Minibinder design against the IS66 family insertion sequence element accessory protein TnpB from Coprobacillaceae

Target sequence: MIINTDEIKNIYVAKQFCDMRKQIDDLALIVTSQFSMTVLDHSLFIFTNASRNRIKMLYYEANGFWLFTRRLENGKFKFKKHEESGVLMITPQQLNWLIEGCDDNEKG

Starting binder sequence: VKYKIFKFEFRPDSEDTSEELEEFERALDRVFDETGGRNSSSFRAVRSLFYYFAKNSPKKGDSITAEFYRA

Backbone model:
Amino acid sequence: MIINTDEIKNIYVAKQFCDMRKQIDDLALIVTSQFSMTVLDHSLFIFTNASRNRIKMLYYEANGFWLFTRRLENGKFKFKKHEESGVLMITPQQLNWLIEGCDDNEKG
Amino acid sequence: VKYKIFKFEFRPDSEDTSEELEEFERALDRVFDETGGRNSSSFRAVRSLFYYFAKNSPKKGDSITAEFYRA
Repeated sequence: MIINTDEIKNIYVAKQFCDMRKQIDDLALIVTSQFSMTVLDHSLFIFTNASRNRIKMLYYEANGFWLFTRRLENGKFKFKKHEESGVLMITPQQLNWLIEGCDDNEKG
Repeated sequence: VKYKIFKFEFRPDSEDTSEELEEFERALDRVFDETGGRNSSSFRAVRSLFYYFAKNSPKKGDSITAEFYRA
């Protein structure tokens, strides 16, 4: 299933891994301070840990923040490690590839 | 953020998640009670995000959490 993006502006993935103990205030600070972006534009910001067994997705809507977390019992999400700070803008199809086949590393 | 309003945790063991999704929608109704309800674009956006994550190949033992924090 592909995400319906009528209400979602863009999808961004953090290039660097982050500690999954970080909560909304910490993640929002990364967006504003490290990425120099706003959290308030109805874009989805996606973070993963070094083990890539968890993702957190930050989304501003309804005068508040939604935090979606998906945790794998086994396997890893298909995120690549990047050394630089910042984000990659991805398509809904690319998001499907990142979270669907946990052991597939052919995603580009 | 000032405080957490809502947390829903979902652990699908199969691809049929209809009952869990209905429970989540009832939880959403409570969150959006004062903001236009099920017809608002905000409700639809959040519902679409959760349905997407709930339906994309969940495996036994995995968990999906949705939390809302009012600013």

All structures and binding outcomes here are computed predictions, not measurements.

The first variant makes S57G and R70M in the binder. Loop residue Ser57 hydrogen-bonds through its backbone to target Arg70, while the binder's own Arg70, on strand 2, grazes target Ala62, Asn63 and Gly64. Predicted affinity is about unchanged, and the starting binder remains the working design. Glycine keeps the bond, which needs no side chain, and methionine stays peripheral.

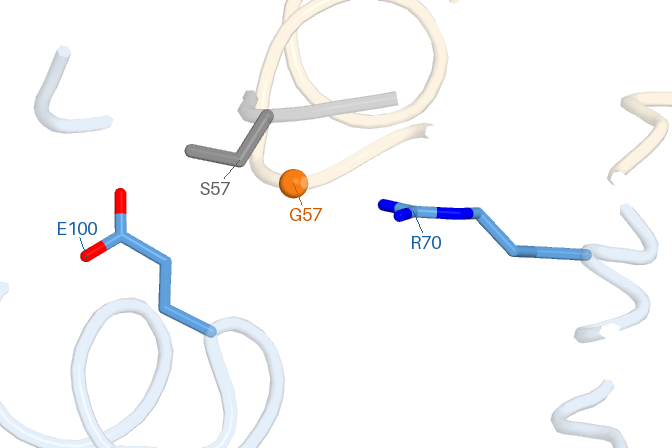
S57G near target Arg70 and Glu100, with the old side chain gray, the new one orange and target residues blue. The close-ups each come from a single predicted structure, whose polar contacts are dashed; the discussion ignores those that don't recur across predictions.

L49W and K55L alter helix 2, where Leu49 rests against target Ile8, Leu44, Tyr59 and Phe68, and Lys55 against target Met1. The calculation has no real preference, and neither replacement is kept. Leu55 loses steady contact, and Trp49 trades the two target aromatics for Ile3 and Leu95, perhaps an even hydrophobic exchange.

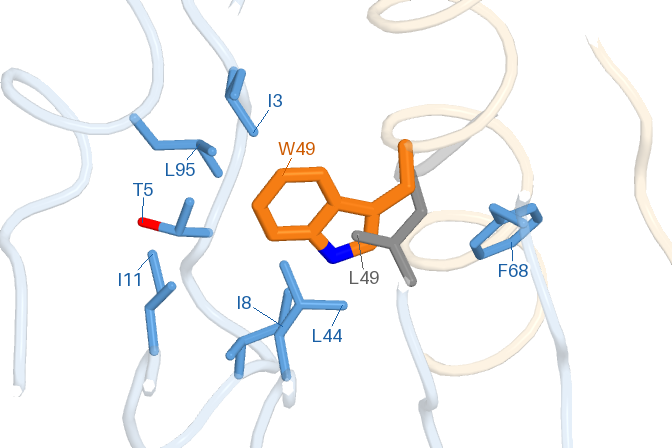
L49W among target Ile3, Ile8, Leu44, Phe68 and Leu95.

Next come S41K and E67K. Ser41 on helix 2 brushes target Glu7, and Glu67 on strand 2 pairs with the backbone of target Leu67. Predicted binding holds level, so the working design stands. Lys41 bonds to the backbone of target Asp6, and the strand pairing survives the charge reversal, presumably because it uses only main-chain atoms.

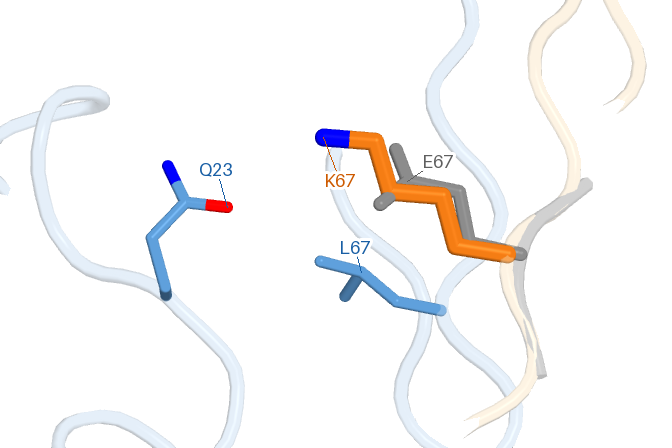
E67K beside target Gln23 and Leu67.

V1A and F6Y replace the terminal Val1, which contacts target Ile24, Asp25 and Phe65, and strand 1's Phe6, which touches target Trp66. The variant performs about the same in silico and is set aside. Neither new residue holds a steady contact, suggesting that the old ones are dispensable or offset by new helix 2 contacts.

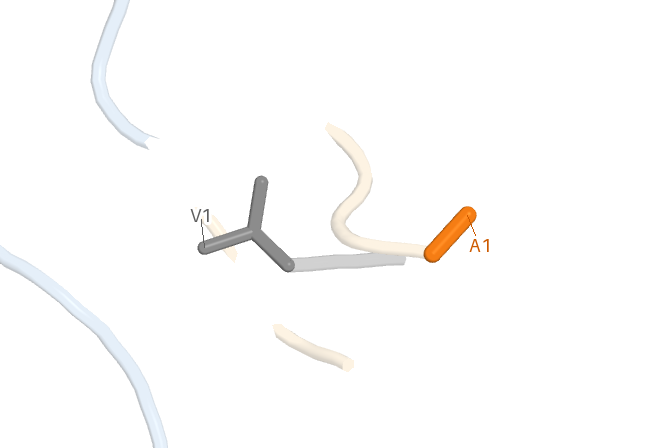
V1A, with the old binder laid onto the new pose and no target residue near enough to draw.

F32K and S57E change helix 1's Phe32, lying against target Ala62 and Trp66, and Ser57, bonded to target Arg70. Predicted affinity hardly moves, and neither replacement is adopted. Both positions lose their contacts, which may therefore contribute little.

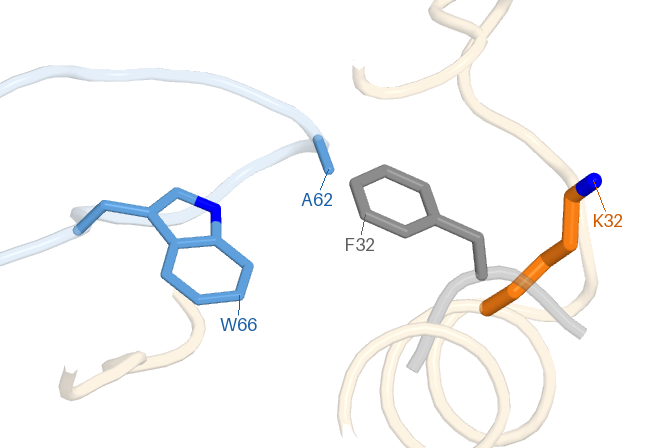
F32K near target Ala62 and Trp66.

K55R and S63T involve Lys55, touching target Met1, and strand 2's Ser63, hydrogen-bonded to target Arg71. Predicted affinity rises, and this becomes the working design. Both new residues keep those contacts, while binder Lys2 gains a salt bridge to target Asp25. Threonine's preference for strands may help, but the effects of the two replacements cannot be separated.

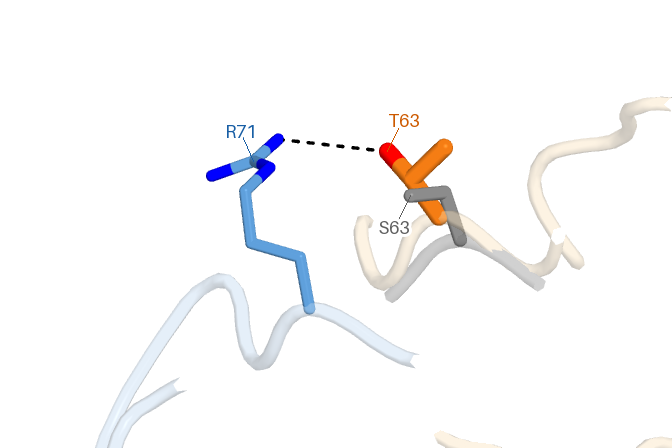
S63T beside target Arg71.

Y52S and D62E follow. Tyr52 on helix 2 covers target Met1, Ile2, Ile3 and Leu95 and bonds to target Asn96. Loop residue Asp62 forms a salt bridge with target Arg70 and bonds to the backbone of target Glu73. The variant is expected to be a weaker binder and is dropped. Ser52 reaches only target Ile3, and Glu62 keeps the bridge but loses the backbone bond. Reduced hydrophobic cover and an overlong acid could both contribute.

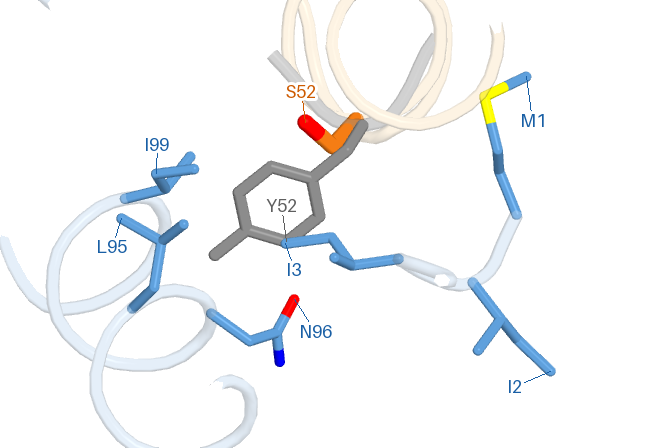
Y52S near target Met1, Ile2, Ile3, Leu95 and Asn96.

F53H and K59L replace helix 2's Phe53, nestled among target Ile55, Met57, Phe68, Thr69 and Arg70, and loop residue Lys59, near the like charge of target Arg70. The calculation disfavors the pair, and neither is kept. Leu59 removes that repulsion, while His53 bonds to the backbone of target Thr69 and loses target Ile55. A polar ring probably suits this largely nonpolar site poorly.

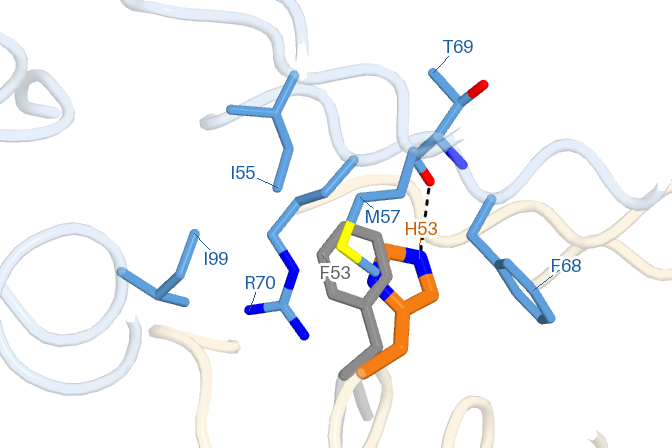
F53H among target Ile55, Met57, Phe68, Thr69 and Arg70.

K2Y and F53L change the same Phe53 along with loop residue Lys2, which contacts target Asp25 and Phe65. The variant outperforms the working design in silico and takes its place. Tyr2 gives up the salt bridge and lies against target Ile24 and Phe65, while Leu53 touches target Met57 and Phe68 and adds a backbone bond to target Arg70. Better nonpolar fit at either site could be responsible.

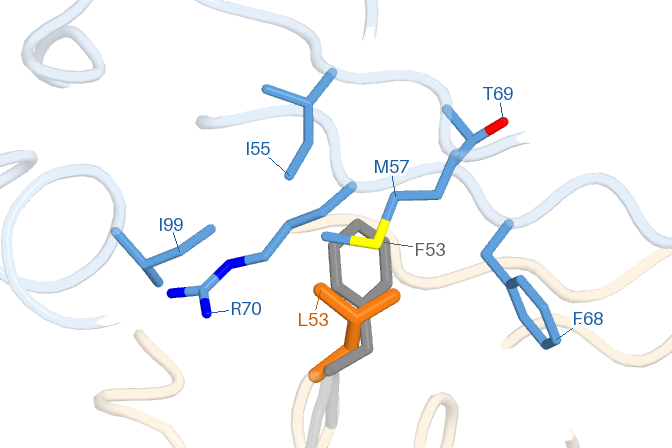
F53L among target Ile55, Met57, Phe68 and Arg70.

A66I and F68R sit on strand 2, where Ala66 touches target Phe68 and the binder's Phe68 lies across target Ala62, Gly64, Phe65 and Trp66. Predicted affinity falls sharply, and the variant is discarded. Ile66 adds contact with target Trp66, and Arg68 bonds to the backbone of target Glu61 and Ala62 but loses most of the ring's packing. Burying a charge may be costly, as may crowding at binder position 66.

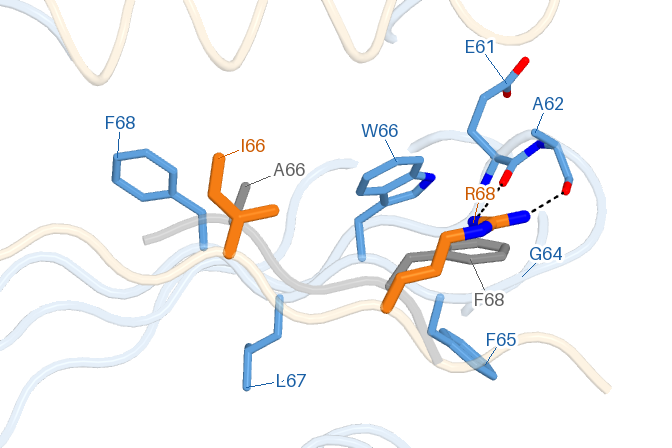
F68R and A66I near target Glu61, Ala62, Trp66 and Phe68.

N56Q and G61M alter the loop after helix 2. Asn56 hydrogen-bonds to target Met1, Arg70 and Asn96, and the Gly61 backbone to target Arg71. The pair is predicted to diminish binding greatly and is dropped. Gln56 makes only glancing contacts, and Met61 touches target Glu73 but loses the backbone bond. The loop may need asparagine's exact reach, glycine's flexibility or both.

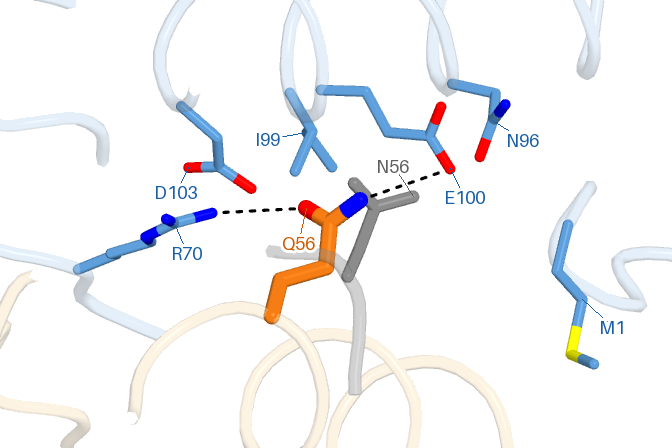
N56Q near target Met1, Arg70, Asn96 and Ile99.

R44A and R55N replace two helix 2 arginines, the first salt-bridged to target Glu7 and the second touching target Met1. This variant underperforms in silico, so both arginines stay. Asn55 retains its contact whereas Ala44 scarcely reaches its partner, so the missing salt bridge is a plausible cause.

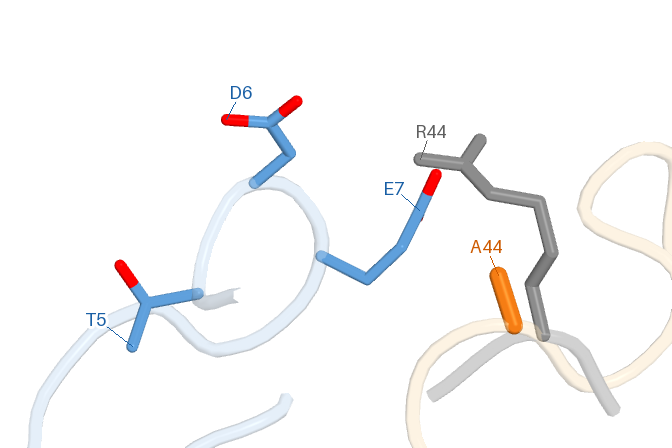
R44A beside target Thr5, Asp6 and Glu7.

F43G and D62E involve helix 2's Phe43, which has no steady partner, and Asp62, which engages target Arg70, Leu72 and Glu73. Predicted affinity falls, and the working design stands. Glu62 again misses the bond to the backbone of target Glu73, and Gly43, still out of contact, may destabilize the helix.

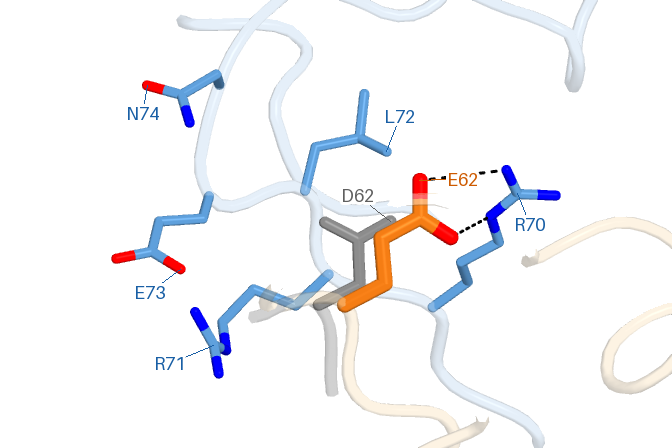
D62E near target Arg70, Leu72 and Glu73.

V46N and Y52N lie on helix 2, where Val46 meets target Glu61, Trp66 and Phe68, and Tyr52 spans the target's first three residues and its Leu95, Asn96 and Ile99. The calculation strongly disfavors this variant, which is set aside. Asn46 still touches both target aromatics, while Asn52 keeps only target Met1 and Ile3. Polar amides are probably a poor match for these hydrophobic surfaces.

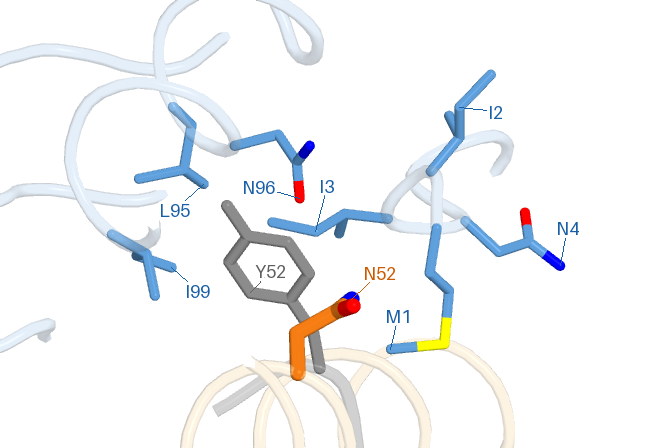
Y52N near target Met1, Ile3, Leu95, Asn96 and Ile99.

R55L and A66R change Arg55, against target Met1, and Ala66, against target Phe68. A weaker binder is expected, and neither replacement is adopted. Both new residues keep their partners, so the contacts offer no clear explanation, though arginine may be too bulky at binder position 66.

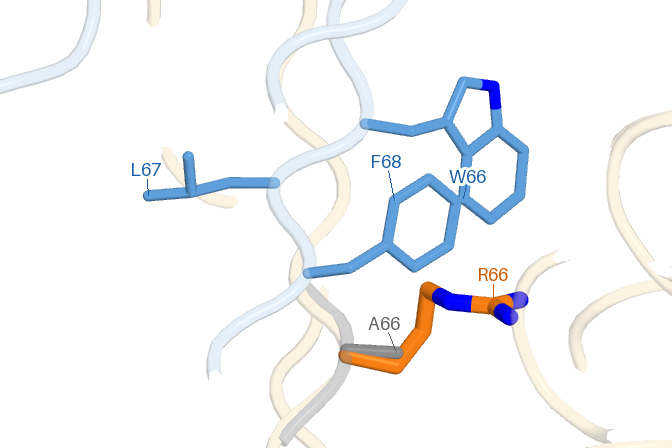
A66R beside target Trp66, Leu67 and Phe68.

S48E and R70L replace helix 2's Ser48, which skims target Asn4 and Thr5, and strand 2's Arg70, which leans on target Asn63. The pair is predicted to diminish binding and is not kept. Both new residues only graze the target, while binder Phe32 parts from target Trp66 and binder Leu53 loses its bond to target Arg70. The effect may be indirect, and its cause is unclear.

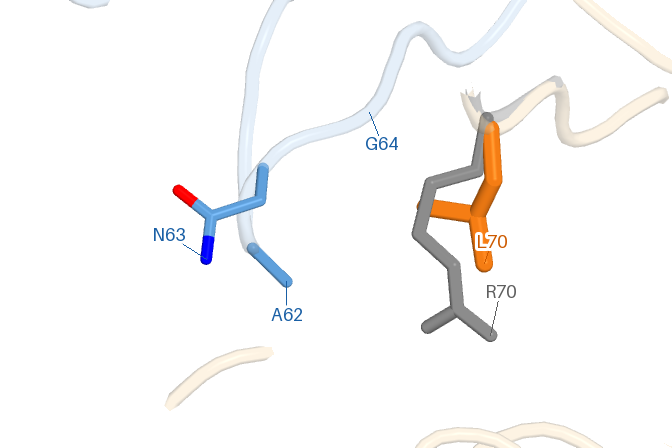
R70L near target Ala62, Asn63 and Gly64.

F50P and F68Y involve helix 2's Phe50, against target Phe68, and the binder's Phe68, across target Ala62, Gly64, Phe65 and Trp66. The variant underperforms by a wide margin in silico and is dropped. Pro50 keeps its partner, and Tyr68 retains most of its packing while bonding to the backbone of target Glu61, Ala62 and Gly64. Proline likely distorts the helix, and burying the tyrosine hydroxyl may also carry a cost.

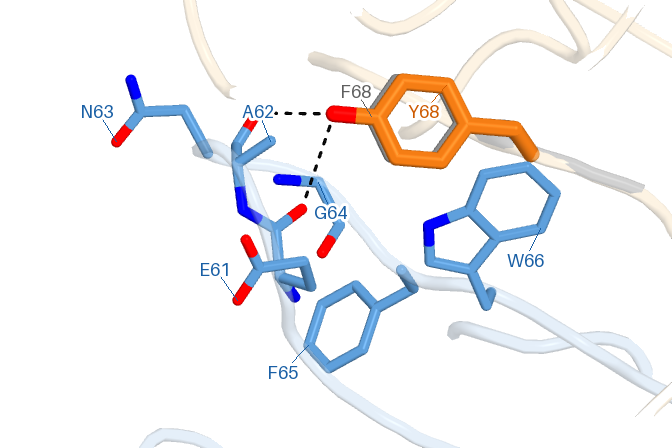
F68Y among target Glu61, Ala62, Gly64, Phe65 and Trp66.

L49I and Y52I alter helix 2, where Leu49 contacts target Ile3, Ile8, Leu44, Tyr59 and Phe68, and Tyr52 covers the target's N-terminus, Leu95 and Ile99 and bonds to its Asn96. The pair is predicted to boost binding and enters the working design. Ile49 keeps all its partners but target Ile3, and Ile52 touches target Ile3 and Leu95 without hydrogen bonds. Alongside the serine and asparagine variants, this suggests that binder position 52 needs hydrophobicity more than a ring or hydroxyl, though either replacement could supply the gain.

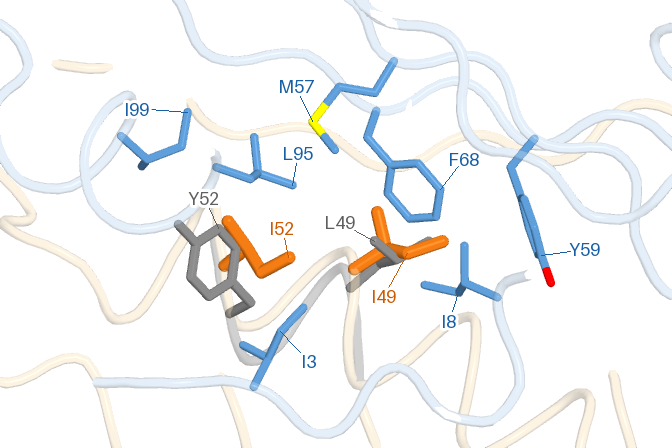
L49I and Y52I among target Ile3, Ile8, Tyr59, Phe68 and Leu95.

The best design overall carries K2Y, L49I, Y52I, F53L, K55R and S63T. It is expected to be a far stronger binder than the start, and its interface is predicted with confidence.

Final binder sequence: VYYKIFKFEFRPDSEDTSEELEEFERALDRVFDETGGRNSSSFRAVRSIFYILARNSPKKGDTITAEFYRA

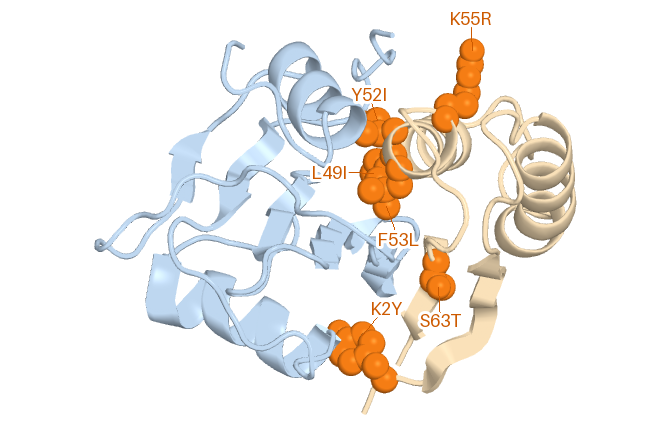
The whole final complex, with the target pale blue, the binder pale orange and side chains that differ from the start as orange spheres.

The predictions favor a binder whose strand 2 pairs with the target's backbone from Phe65 to Arg71 while helix 2 presents a nonpolar face. On the binder, that means aliphatic residues at 46, 49, 52 and 53, phenylalanine at 50 and 68, and a small residue at 66. Around this core they favor Arg44 for target Glu7, Asn56 for target Asn96, Asp62 for target Arg70 and Glu73, and a flexible Gly61, with binder Tyr2, Arg55 and Thr63 as possible further gains. Since replacements come in pairs, each preference is an inference. The calculation tends to disfavor polar or charged residues in the core, proline or glycine within helix 2, and longer side chains at binder positions 56 and 62.